The target is the CBM39 domain of the beta-1,3-glucan-binding protein from Hyphantria cunea: YQVPQVTVQALKPRGFKASIPDSPSVSLFVFQGNINRAISKSDIGTISGEILKAKDGRWTFEDPNVELKVGDVVNYYVVVVSNRGGYIKDNLSFTVSALED

The starting binder is an antibody Fv: VH: EVQLVESGGGLVQPGGSLRLSCAASGFNFRFFLMNWVRQAPGKGLEWVGEIRARFNGYTTHYAESVKGRFTISRDDSKNSLYLQMNSLKTEDTAVYYCARLPSRNGIYFRDWDSKDPWGQGTTVTVSS VL: DIVMTQTPLSLSVTPGQPASISCKSSQSIDEDYGYTFFNWVLQKPGQSPQRLIYEISKRDSGVPDRFSGSGSGTDFTLKISRVEAEDVGVYYCMQDYSGVTFGQGTKLEIK

Predicted complex (target, then binder):
């Protein structure tokens, strides 16, 4: 198993989403991120969550209350559990270029 | 740095109770199955029990020698593991370690974890 | 429960000589999802236990290459190619395939 590309979105007036496509073997998706600050895989992010079920073919973390602006950087890592194995994709970065609906 | 620090050991009489704590730092405690292991004076290591992570329902399993007397719990918001010991016997005298051990019953994070930490231990003496 | 039986229980070795510790499990310790749940743990005098070898043969961080693990099924071996004074302590095999159980320990001493 390889962690797929993470789809990330900054929302208006506020909110943040990160998601991956579902796969038959996946049982957990975790997002851990910091805004404008570094993160390592040993850190708990200031925006973070654990997703226990896929919905509509995707594993989606959402924080509806976080406020992001153009130019903000979300530094993050994700964890996926597949067939009882834990897989980490770290050193990820998302620069807000626009806010979406 | 990954650390586990036990506390709460002491002297207790047979039939008494004691609660041990383990403070975790330097890793995402909430994802890991956690264990208690003990070592009687001059003896080898003996597994006491485990507690699984939240997504595994926090289920617990115990060595037969402590089943019904010991209870493992965790508080992920405090990065803490607990061992409640009731109906203590003299044979429960040991150094108690908390440990993060990889387990087929938990999630194995090969790429995340190159080390499984053990605490320094806390001593429980059960004596009349 | 899987019983882990270590031999020898005590080993006295001249510095620079090899050492070998055997561990036999009462049930096969098979690979599950590409993982093997067999480890070696070292407890140095006056210290807490520390993992030495994981997944049968993989050295933990900072473990010298003179340590090697091998085996499969029910038979596992830890070898030290050249024993040094810092290697003294008690070596435990450990399985975490079905519950967690330890061998009795092998005390390594310098002759």
């Amino acid at each position: 198993y390889q962690v797929p590309q993470v789809t990330v979105q900054a929302l208006k007036p506020r909110g943040f989403k990160a998601s991956i496509p579902d796969s038959p073997s996946v049982s957990l998706f975790v997002f851990q991120g910091n805004i404008n600050r570094a993160i390592s895989k040993s850190d708990i992010g200031t925006i973070s969550g654990e997703i226990l079920k896929a919905k509509d073919g995707r594993w989606t973390f959402e924080d509806p209350n976080v406020e992001l602006k153009v130019g903000d950087v979300v530094n993050y890592y994700v964890v996926v559990v597949s067939n009882r194995g834990g897989y980490i994709k770290d050193n990820l970065s998302f620069t807000v270029s626009a806010l979406e609906d | 740095e990954v650390q586990l620090v036990e506390s709460g050991g002491g002297l207790v009489q047979p039939g008494g109770s004691l609660r041990l704590s383990c403070a975790a730092s330097g890793f995402n405690f909430r994802f890991f199955l956690m264990n208690w292991v003990r070592q009687a004076p001059g003896k080898g290591l003996e597994w006491v029990g485990e507690i699984r992570a939240r997504f595994n329902g926090y289920t617990t399993h115990y060595a037969e020698s402590v089943k019904g007397r010991f209870t493992i719990s965790r508080d992920d918001s405090k990065n803490s593991l607990y061992l409640q010991m009731n109906s203590l016997k003299t044979e429960d005298t040991a150094v108690y370690y908390c440990a993060r051990l990889p387990s087929r019953n938990g999630i194995y994070f090969r790429d995340w974890d190159s080390k499984d930490p053990w605490g320094q231990g806390t001593t429980v003496t059960v004596s009349s | 429960d899987i019983v882990m039986t270590q031999t020898p229980l005590s080993l006295s070795v001249t510095p620079g000589q090899p050492a070998s510790i055997s561990c036999k499990s009462s049930q096969s310790i098979d690979e599950d999802y590409g993982y093997t749940f067999f480890n070696w743990v070292l407890q140095k005098p006056g210290q807490s236990p520390q993992r030495l070898i994981y997944e049968i043969s993989k050295r933990d961080s900072g473990v010298p290459d003179r340590f090697s693990g091998s085996g499969s099924g029910t038979d596992f071996t830890l070898k030290i190619s050249r024993v040094e004074a810092e290697d003294v302590g008690v070596y435990y095999c450990m399985q975490d395939y079905s519950g967690v159980t330890f061998g009795q320990g092998t005390k390594l001493e310098i002759k």

The site is a set of strands bearing the target's hydrophobic L28, V30, V79, V81 and I88, bordered by its charged K41, E50 and R84. The heavy-chain loops cover the hydrophobic surface, while light-chain CDR1 meets the target's N83 to G85. Numbering runs sequentially along each chain.

All structures and binding outcomes here come from computation, not measurement. Each variant is built on the reference, the best design so far, and judged against it.

Is the variant with heavy-chain R to N at position 54 and light-chain Y to I at position 35 worth pursuing? Not for predicted binding, which is about unchanged. The arginine only grazes target E50, the tyrosine rests on target G85, and neither replacement keeps a steady contact. Light-chain D32 also loses its salt bridge to target R84, but new heavy-chain packing on target V81 and I88 may compensate. The reference stands.

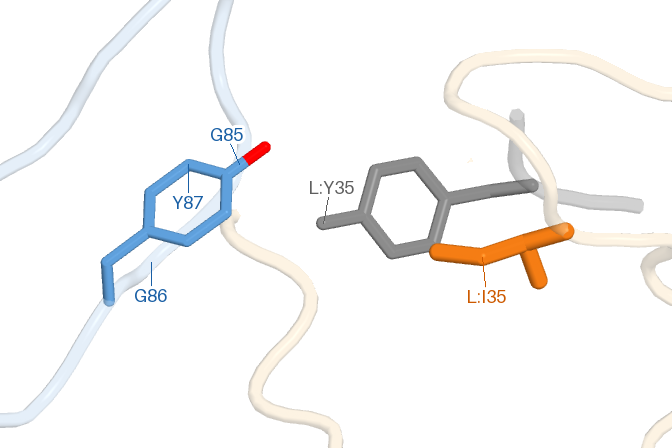
Light-chain Y to I at position 35, with the old side chain gray, the new orange, and target G85, G86 and Y87 blue. In every panel, a dashed line is a polar contact in that particular model; the text counts only contacts that most of the models share.

Is heavy-chain F to N at position 27, with F to W at position 31, predicted to improve on the reference? No, the two are roughly equal, so neither mutation is kept. In CDR1, N27 gains a hydrogen bond to target D43, and the larger W31 reaches target V79 as well as V30. Hydrogen bonds to target Y77 and R84 disappear elsewhere, perhaps cancelling those gains.

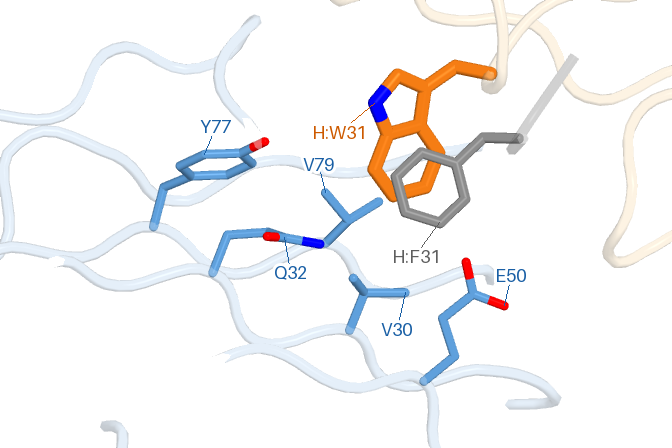
Heavy-chain F to W at position 31, near target V30 and V79.

Does heavy-chain N to F at position 28, with R to N at position 30, hurt binding? Yes, predicted binding suffers, and both are dropped. N28 hydrogen-bonds to the target's Y77 and the backbone of its K41 and D43, which a phenyl ring cannot do; R30 only brushes target I44 and E50. The variant has no reliable pose, so blaming those bonds is an inference.

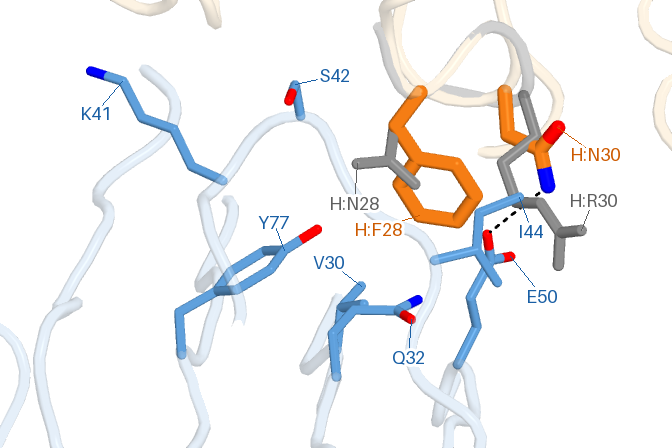
Heavy-chain N to F at position 28 and R to N at position 30, near target K41, E50 and Y77.

What is the net effect of heavy-chain F to Q at position 109 and W to E at position 112, plus light-chain Y to W at position 33? A net loss in predicted binding, with an uncertain pose, so the reference stays. The two heavy-chain rings together cover target K41, V79, G86 and I88, while light-chain Y33 lies against target N83 and R84. Polar replacements probably suit the hydrophobic patch poorly.

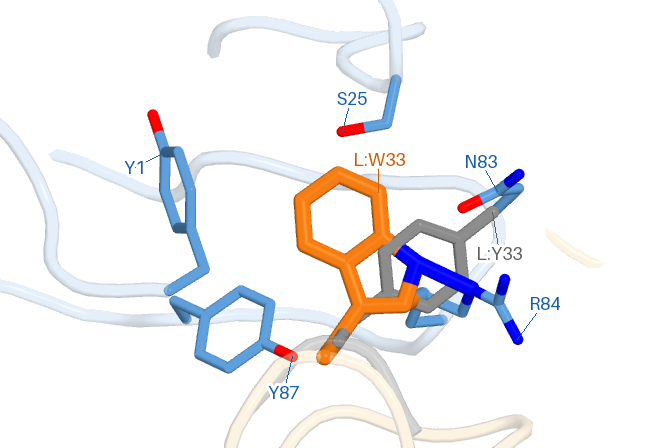
Light-chain Y to W at position 33, with target N83, R84 and Y87 and the old binder laid onto the new pose.

Would heavy-chain I to V at position 107 and F to Y at position 109, with light-chain Y to R at position 35, be a step backward? No, a predicted step forward, and this becomes the reference. V107 keeps target V81 and adds G85, which light-chain position 35 releases. Y109 preserves the ring's packing on target V79 and G86. Heavy-chain F55 and D111 also pick up target V81 and I88, respectively. Fuller hydrophobic coverage may explain the gain, though no single mutation can claim it.

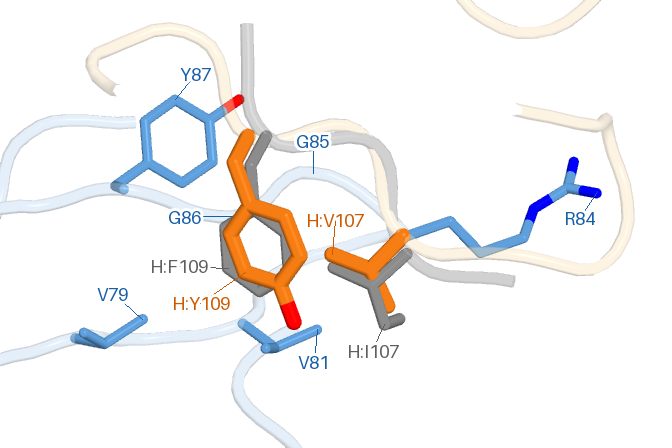
Heavy-chain I to V at position 107 and F to Y at position 109, near target V79, V81, G85 and G86.

Is heavy-chain D to E at position 111, with light-chain Y to F at position 97, worth pursuing? Not for binding, which is modelled as much the same. The longer E111 loosens its contact with target I88, and position 97 has no steady contact either way. Light-chain Y33 gains hydrogen bonds to target S82 and Y87 without evident benefit. Neither mutation is kept.

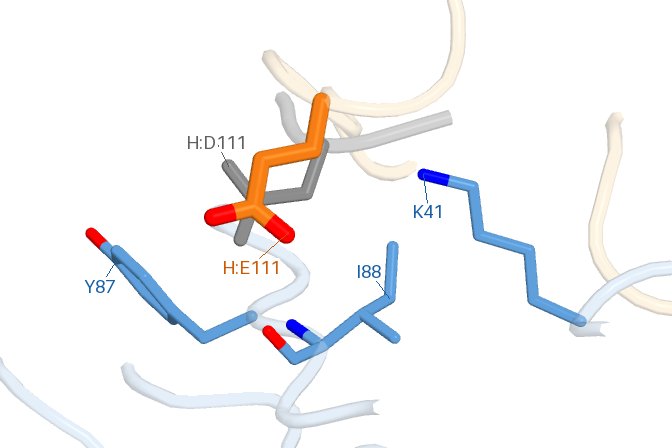
Heavy-chain D to E at position 111, near target K41, Y87 and I88.

Should we expect an improvement from heavy-chain R to K at position 54, D to W at position 111 and W to M at position 112? No, a large predicted step backward, and all are discarded. In this reference, R54 forms a salt bridge with target E50, D111 touches target I88, and W112 lies across target K41 and I88 while hydrogen-bonding to the K41 backbone. No dependable pose emerges, but losing that broad indole is a plausible cause.

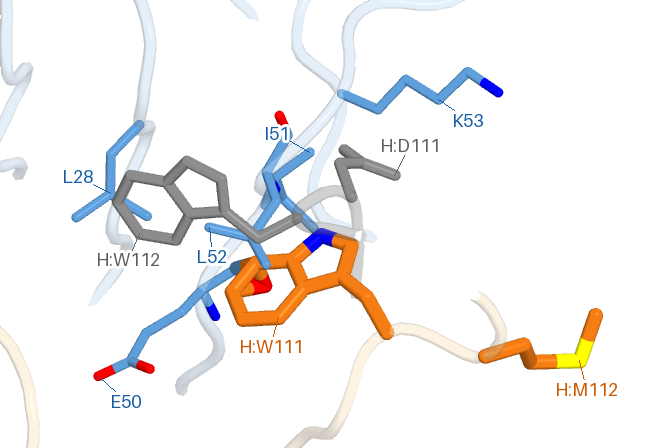
Heavy-chain D to W at position 111 and W to M at position 112, with target L28, E50 and L52 and the old binder laid onto the new pose.

Does heavy-chain G to Q at position 26, with Y to Q at position 109, hurt binding? Yes, badly in the prediction, and the reference holds. G26 merely skims target S42, whereas Y109 covers target V79 and G86. The variant cannot be placed confidently, perhaps because glutamine offers that surface no flat ring.

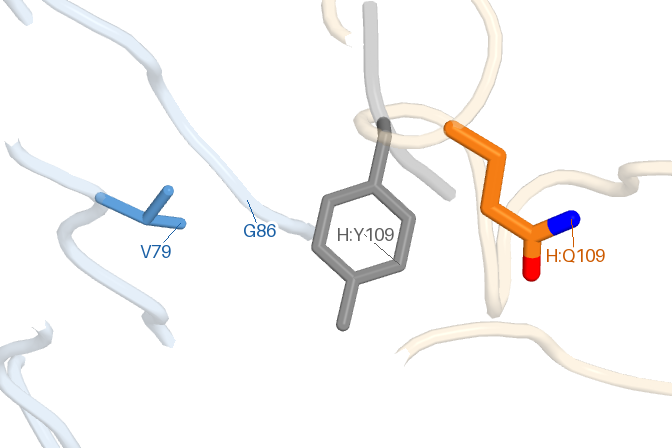
Heavy-chain Y to Q at position 109, near target V79 and G86.

What is the net effect of heavy-chain F to Y at position 31 and V to Q at position 107? A large loss in computed binding, with no settled pose, so neither survives. F31 sits on target V30, and V107 on target V81 and G85. Both mutations bring polar groups to nonpolar contacts, where shedding water may be costly.

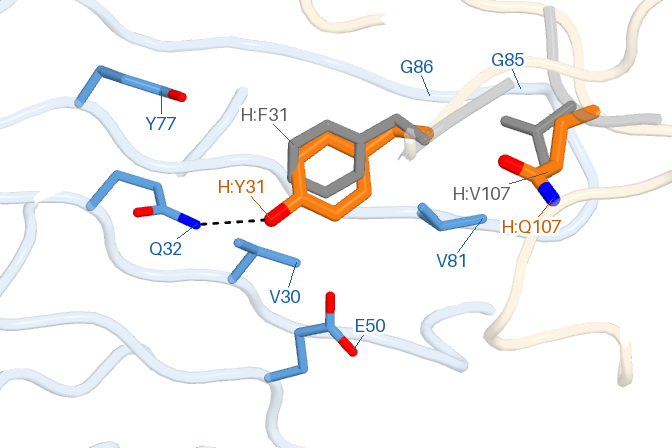
Heavy-chain F to Y at position 31 and V to Q at position 107, near target V30, V81 and G85.

Would heavy-chain N to Q at position 56, with G to D at position 57, set the binder back? No, predicted binding improves, and both enter the reference. Neither CDR2 position touches the target steadily, before or after, so contacts do not explain the gain. The added negative charge might complement target R84 from a distance.

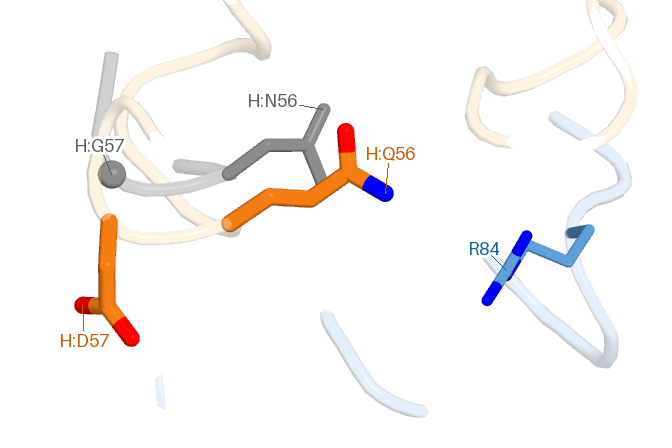
Heavy-chain N to Q at position 56 and G to D at position 57, with target R84.

Is heavy-chain G to D at position 106, with Y to Q at position 109, worth pursuing? No, it is predicted to bind far worse, lacks a trustworthy pose and is set aside. G106 lies at the fringe of target R84, and its flexibility may matter to the loop. The recurring suspect is the loss of the ring over target V79 and G86, though that change is not isolated.

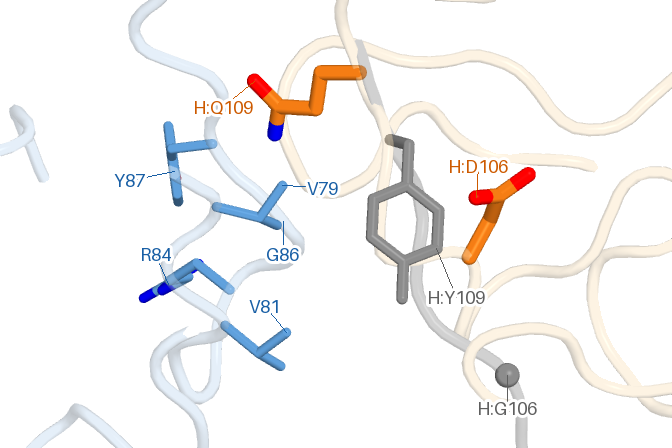
Heavy-chain G to D at position 106 and Y to Q at position 109, near target V79, R84 and G86.

Is heavy-chain N to T at position 28, with light-chain Y to Q at position 33, predicted to be an improvement? No, a step backward, leaving the reference in place. T28 keeps the hydrogen bond to the target's K41 backbone but loses its S42, and Q33 only grazes target N83, where tyrosine packs. Heavy-chain CDR3 also gives up contacts with target V79, R84 and I88, suggesting a wider loosening.

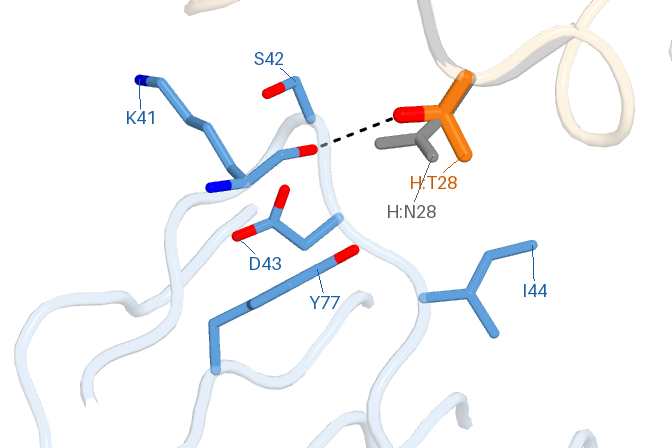
Heavy-chain N to T at position 28, near target K41 and S42.

Does heavy-chain F to L at position 31, with light-chain F to Y at position 37, hurt binding? No, it helps predicted binding greatly, and this becomes the reference. L31 touches target V30 and E50 just as phenylalanine does, position 37 makes no steady contact in either form, and heavy-chain N28 even loses its bond to target K41. The contacts leave the gain unexplained; a better leucine fit or firmer loop support from tyrosine is conjecture.

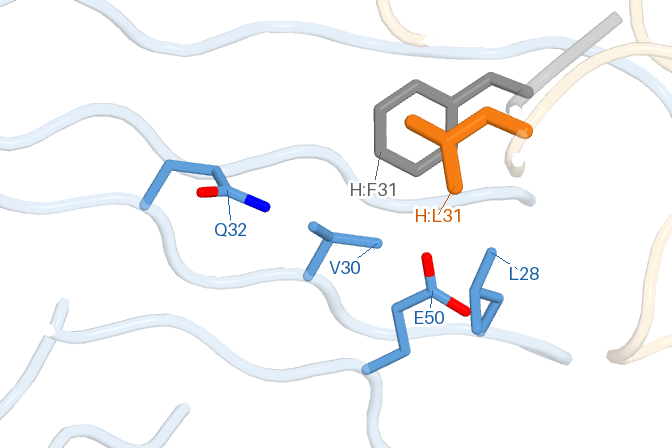
Heavy-chain F to L at position 31, near target V30 and E50.

What is the net effect of heavy-chain Y to R at position 108 and light-chain Y to L at position 33? Essentially none in the prediction, so the reference stays. R108 keeps the backbone hydrogen bond to target G86, and L33 still touches target N83. Both let go of target R84, as does light-chain D32, but new heavy-chain contacts with target V81 and Y87 may balance this.

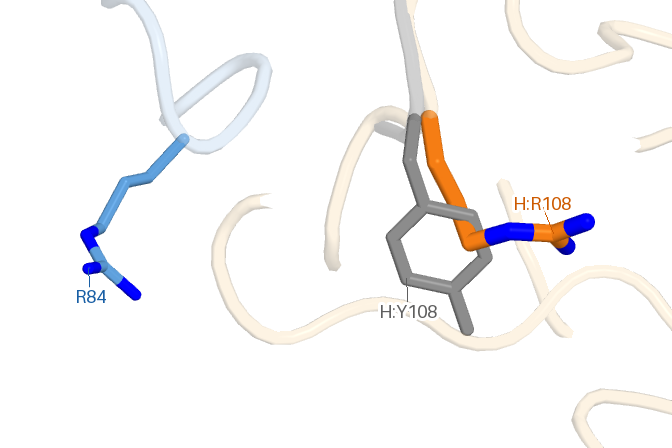
Heavy-chain Y to R at position 108, with target R84.

Would heavy-chain R to K at position 30, V to W at position 107 and Y to T at position 108 be a step backward? Yes, modelled binding worsens sharply, and none is kept. In the reference, R30 leans on target E50, V107 fits against target V81 and G85, and Y108 pairs its backbone with target R84 and G86. Bulky tryptophan could disrupt that pairing, but there is no convincing pose to confirm it.

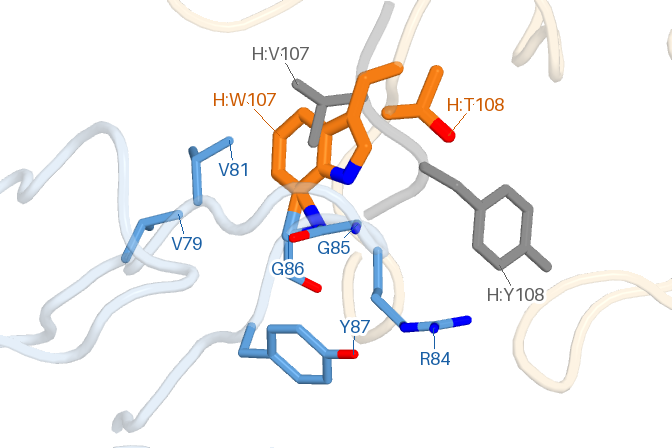
Heavy-chain V to W at position 107 and Y to T at position 108, near target V81, R84, G85 and G86.

The best design therefore carries heavy-chain L31, Q56, D57, V107 and Y109 with light-chain R35 and Y37. It is predicted to bind far better than the start, with moderate confidence in its interface: VH: EVQLVESGGGLVQPGGSLRLSCAASGFNFRLFLMNWVRQAPGKGLEWVGEIRARFQDYTTHYAESVKGRFTISRDDSKNSLYLQMNSLKTEDTAVYYCARLPSRNGVYYRDWDSKDPWGQGTTVTVSS VL: DIVMTQTPLSLSVTPGQPASISCKSSQSIDEDYGRTYFNWVLQKPGQSPQRLIYEISKRDSGVPDRFSGSGSGTDFTLKISRVEAEDVGVYYCMQDYSGVTFGQGTKLEIK

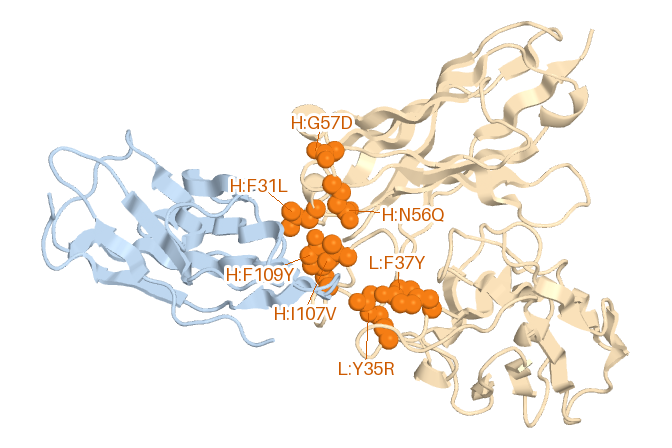
The final complex, with the target pale blue, the binder pale orange and side chains that differ from the start as orange spheres.

So what does this target want? The predictions favor nonpolar cover for its strands: heavy-chain leucine at 31 on target V30, phenylalanine at 55 on target L28 and V81, a compact hydrophobic residue at 107 on target V81, an aromatic ring at 109 on target V79 and G86, and tryptophan at 112 across target K41, V79 and I88. At the rim, the heavy-chain Y108 backbone and light-chain D32 and Y33 engage target R84, though these contacts appear exchangeable. The predictions also favor keeping heavy-chain Q56 and D57 and light-chain Y37, which arrive in improved variants without steady contacts.

They disfavor variants with glutamine at heavy-chain 107 or 109, great bulk at 107, or replacement of heavy-chain N28 or W112. Because mutations always arrive together, each preference for a single position remains an inference.